# Side-chain changes in a minibinder against UPF0102 protein MGMAQ_3846

The target, UPF0102 protein MGMAQ_3846 from Alphaproteobacteria: MKNRQARGLKAWTLGLRAETMAVWLLRFKGYRILARREKTPVGELDIVARRGTVLAIVEVKARGTLQDAAEALTPRQRQRLERATEAFVARRDDLAHLDIRFDLVLIAGGRATHVVDAWRPGL

The starting design, an 86-residue minibinder: GLSLGERAEREQQRNERELGSPRGADLFYRLFDVGVGAELAEDDDDEEGRRRYRRRFRELAEEIKDIPASPELQRFARVLKAWMAR

## The binding site

The site has two parts. A target helix presents a mostly nonpolar face, including L16, T20, M21, W24, L25 and F28, bordered by the positively charged target residues R27 and R36. Binder helices 2 and 4 cover this face. Binder helix 1 lies along the second part, which includes target L66, the strand carrying R111 and T113, and the loop from V116 to A118.

All structures and binding outcomes here are computed predictions, not experimental measurements. Each variant makes one change to the working design, the best design up to that point, and is compared with it.

## The flanking helices and the helix 2 salt bridges

V79A, in binder helix 4, is predicted to bind worse than the starting design and is not kept. The valine only grazes target W24, and alanine has no persistent contact with the target. So light a contact explains little, and the valine may also support the binder's own packing.

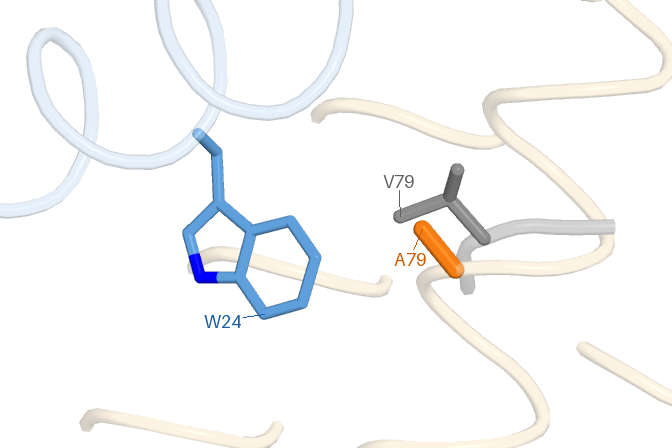
Binder change V79A beside target W24, with the old side chain in gray, the new one in orange and the target in blue. Throughout, dashed lines are the polar contacts of just the one model drawn; only those that persist from model to model count as bonds in the text.

L4S, in helix 1, scores about level with the working design, which keeps its leucine. That leucine rests against target L104 and A118, whereas the small, polar serine finds no lasting partner. Binder R7 also loses its hydrogen bond to the backbone of target V116, and binder A8 leaves target L66. These contacts appear to contribute little.

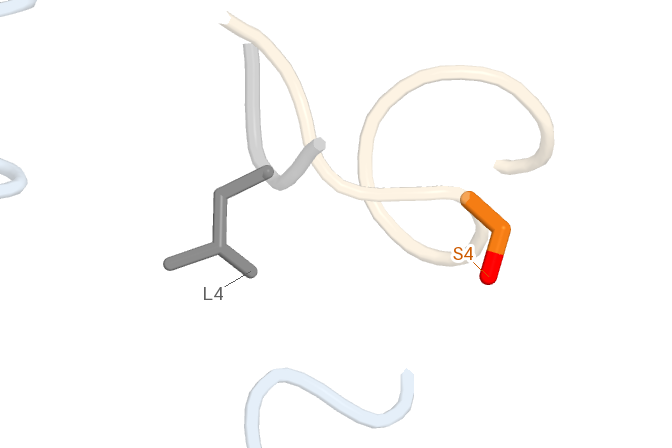
Binder change L4S, with the old binder laid onto the new pose and no target residue near enough to draw.

E39R, in helix 2, brings a large predicted loss and is discarded. The glutamate forms salt bridges with target R27 and R36, hydrogen-bonds to target W24 and lies against target T20. The arginine variant cannot be placed reliably on the target, so its contacts are unknown. Reversing the charge probably turns attraction to the two target arginines into repulsion.

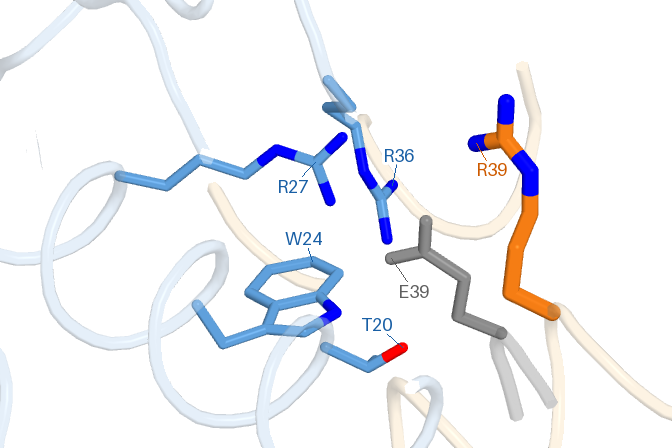
Binder change E39R, laid onto the earlier design's pose, with target T20, W24, R27 and R36.

## Helix 4 against target W24 and F28

F76A yields a large predicted gain and enters the working design. The phenylalanine contacts target W24 and F28, while alanine reaches only the latter. Binder E72 loses its contact with target F28, but binder F32 and V79 both gain one, and V79 also meets target R27. A plausible reading is that the bulky ring holds its neighbors away from the target, and a methyl group lets them settle closer.

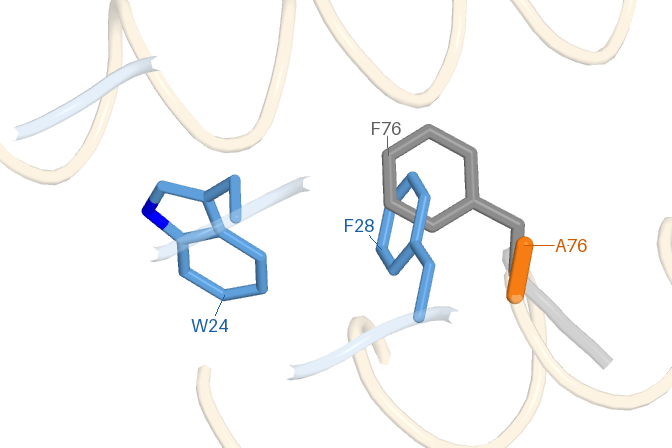
Binder change F76A with target W24 and F28.

L80F, one helical turn along, is strongly disfavored by the calculation, so leucine stays. In the working design the leucine touches both target W24 and F28, but phenylalanine retains only W24. A larger, rigid ring seems to fit poorly against these two aromatic residues, as is also inferred at binder position 76.

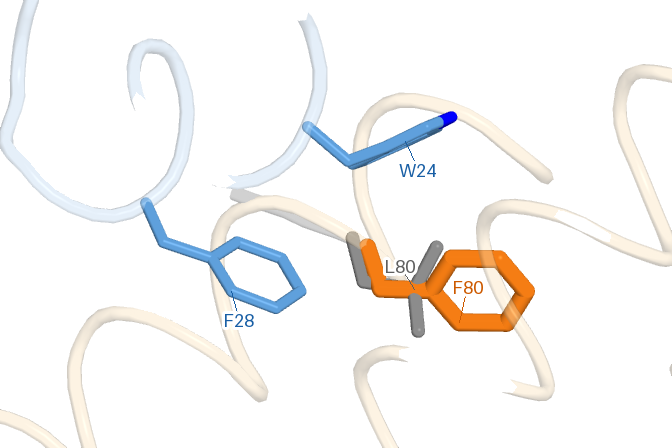
Binder change L80F with target W24 and F28.

## Around target F28, R111 and T113

Q12M, in helix 1, leaves predicted binding essentially unchanged and is not adopted. Glutamine hydrogen-bonds to target T113, whereas methionine merely brushes target R111 and T113. The bond may be worth little because water can satisfy the same polar groups.

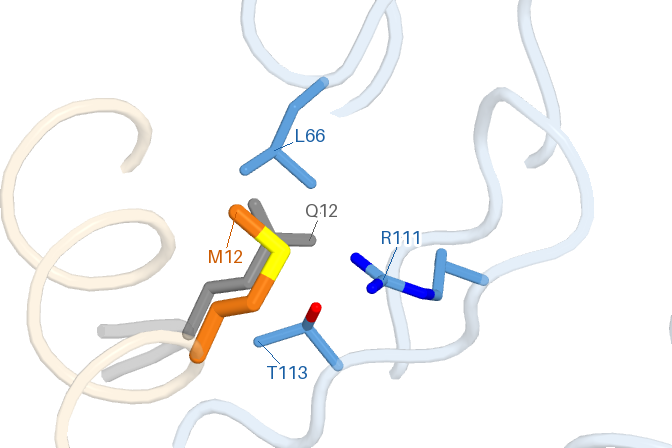
Binder change Q12M with target L66, R111 and T113.

F28Y, in binder helix 2, scores above the working design and is carried forward alongside F76A. Both the old and the new ring lie against target F28, which happens to share their number. Tyrosine adds a hydroxyl that could suit a partly exposed position, but no new hydrogen bond to the target appears, and the contacts do not explain the gain.

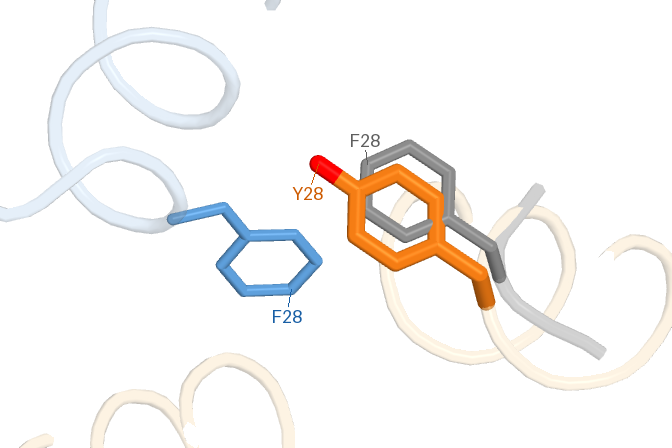
Binder change F28Y with target F28.

R75Y, in helix 4, is neutral in the calculation, and arginine remains. In the working design the arginine donates a hydrogen bond to the backbone of target F28. Tyrosine instead rests on target F28 and G30, so the new packing may offset the lost bond, or neither may matter much.

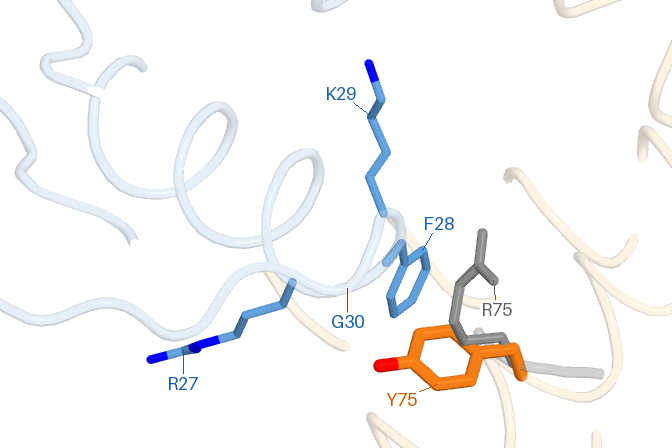
Binder change R75Y with target R27, F28, K29 and G30.

Y29Q, in helix 2, gives neither a predicted gain nor a loss and is set aside. The tyrosine lies along target R111 and hydrogen-bonds to it, while glutamine makes no stable contact. Binder Q12 comes up against target R111 in this variant, which may compensate.

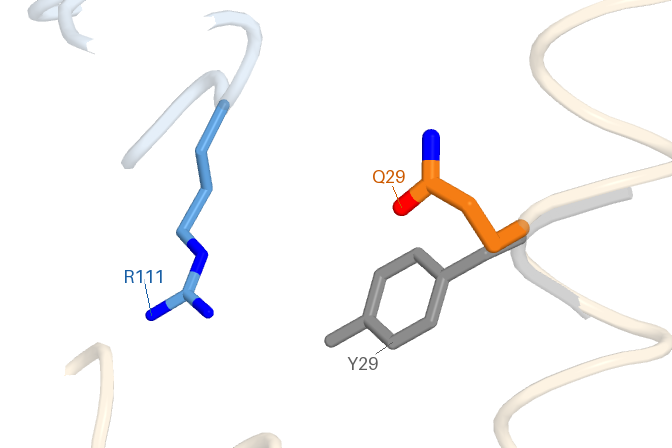
Binder change Y29Q with target R111.

R75M scores about the same as the working design and is not retained. Methionine cannot make the arginine's hydrogen bond to the backbone of target F28, and it only skims that residue. Since little packing replaces the bond here, the simplest inference from both variants at binder position 75 is that the bond is dispensable.

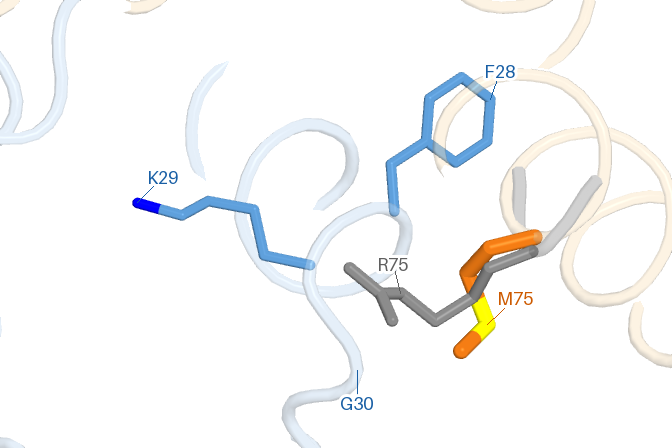
Binder change R75M with target F28, K29 and G30.

With A8P, in helix 1, predicted binding holds steady, and the working design keeps alanine. The alanine contacts target L66, whereas proline contacts target T113 and the binder shifts on the site. Binder L4 leaves target A118, and binder R7 loses its hydrogen bonds to the backbone of target V116 and D117. Proline tends to distort helices, so its tolerance here suggests that the exact placement of this segment matters little.

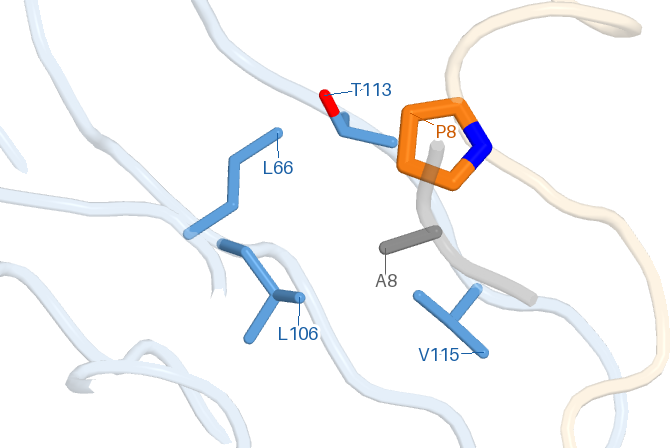
Binder change A8P with target L66, L106, T113 and V115.

L31I, in helix 2, is neither favored nor disfavored by the calculation, and leucine stays. Both side chains sit against target F28. They are equal in size and similarly nonpolar, and this contact apparently accepts either branching pattern.

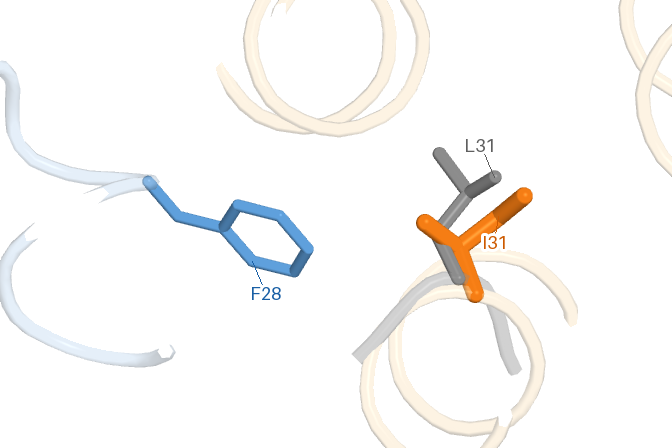
Binder change L31I with target F28.

## Along the target helix and beside target L66

V36H, in binder helix 2, scores on a par with the working design and is not taken up. Valine touches target T20, M21 and W24, while histidine keeps only T20. Binder E39 and L40 lose their packing against target T20, and L40 also leaves target L16. In exchange, binder Q12 gains a contact with target L66 and a hydrogen bond to target R111, and binder Y29 bonds to the backbone of target A112. Gains on one part of the site may balance losses on the other.

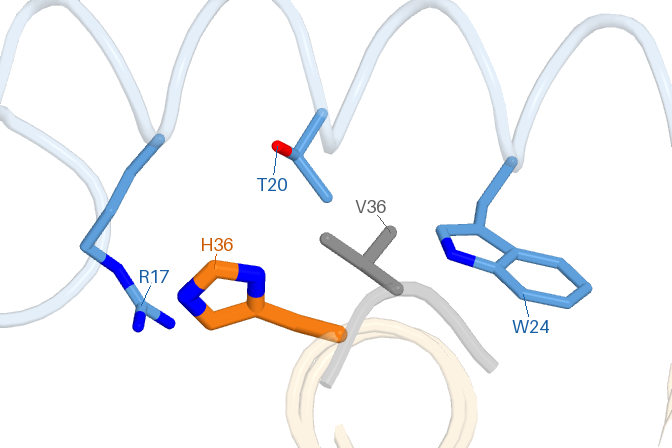
Binder change V36H, with the old binder laid onto the new pose, beside target R17, T20 and W24.

E9V, in helix 1, makes no appreciable difference to predicted binding, so glutamate remains. It lies against target L66, presumably through its methylene groups, and the shorter valine hardly reaches that leucine. A more hydrophobic side chain probably offers little unless it can span the gap.

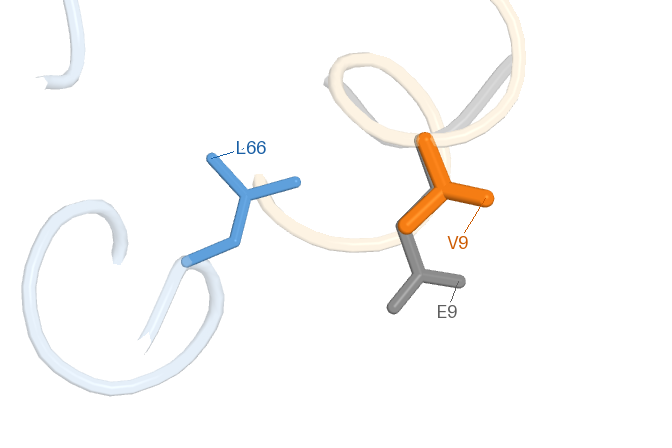
Binder change E9V with target L66.

G35I, in helix 2, produces a predicted loss and is dropped. The glycine backbone hydrogen-bonds to target W24, and isoleucine replaces that bond with side-chain packing. Binder L31 loses target F28, and binder V36 loses target M21 and W24. New contacts, from binder Q12 to target L66 and from binder Y29 to target M21 and the A112 backbone, do not make up the difference. Glycine likely allows a close approach that a branched side chain obstructs.

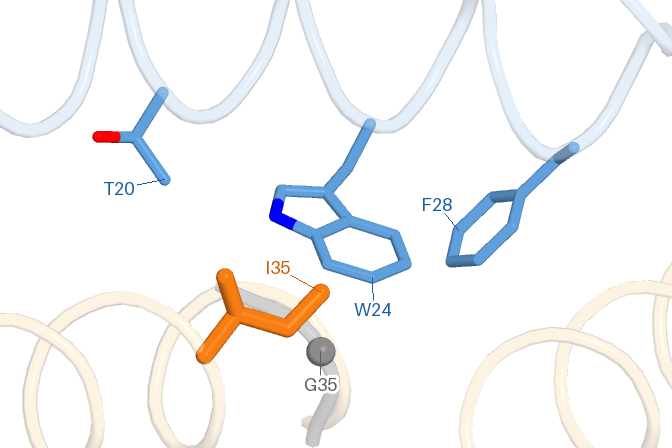
Binder change G35I with target T20, W24 and F28.

L40Y, also in helix 2, scores below the working design and is not kept. Leucine contacts target L16, R17 and T20. Tyrosine retains the first two and hydrogen-bonds to their backbones, but gives up T20. Binder V36 also loses target W24, while binder Q12 gains target L66. The added bonds apparently fail to repay the poorer packing along the target helix.

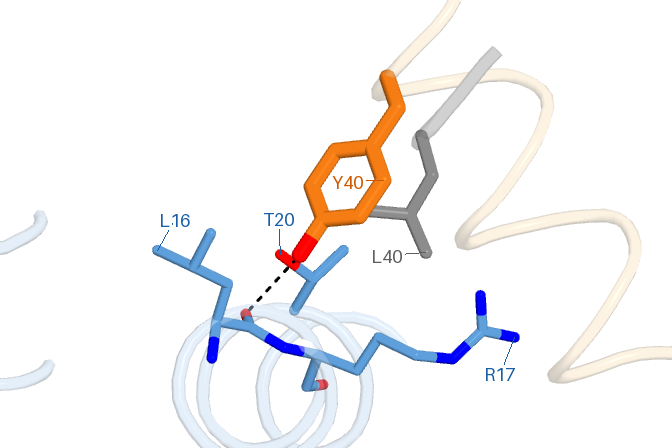
Binder change L40Y with target L16, R17 and T20.

## The interface as a whole

The best design of the series is F28Y+F76A, which is predicted to bind far better than the starting design and has a confidently modelled interface.

Its sequence: GLSLGERAEREQQRNERELGSPRGADLYYRLFDVGVGAELAEDDDDEEGRRRYRRRFRELAEEIKDIPASPELQRAARVLKAWMAR

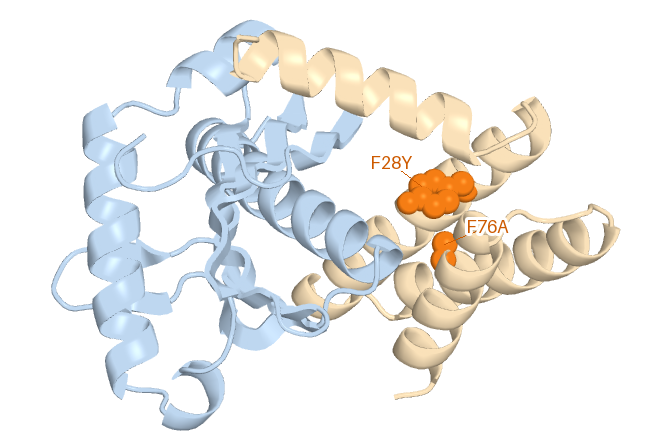
The whole final complex, with the target in pale blue, the binder in pale orange and the side chains that differ from the start as orange spheres.

The predictions favor a binder that fits closely around target W24 and F28 and complements the neighboring positive charge. On binder helix 2, this means glutamate at 39 to pair with target R27 and R36, glycine at 35 for a close backbone approach, leucine at 40, and tyrosine over phenylalanine at 28. Binder F32 and W83 also cover the nonpolar face, although no variant tests them. On helix 4, the calculation prefers aliphatic side chains of particular sizes: alanine at 76, valine at 79 and leucine at 80.

Binder positions 4, 8, 9, 12, 29, 31, 36 and 75 tolerate the changes tried, without predicted benefit. The predictions argue against a positive charge at binder position 39, phenylalanine at 76 or 80, added bulk at 35 or 40, and trimming 79 to alanine.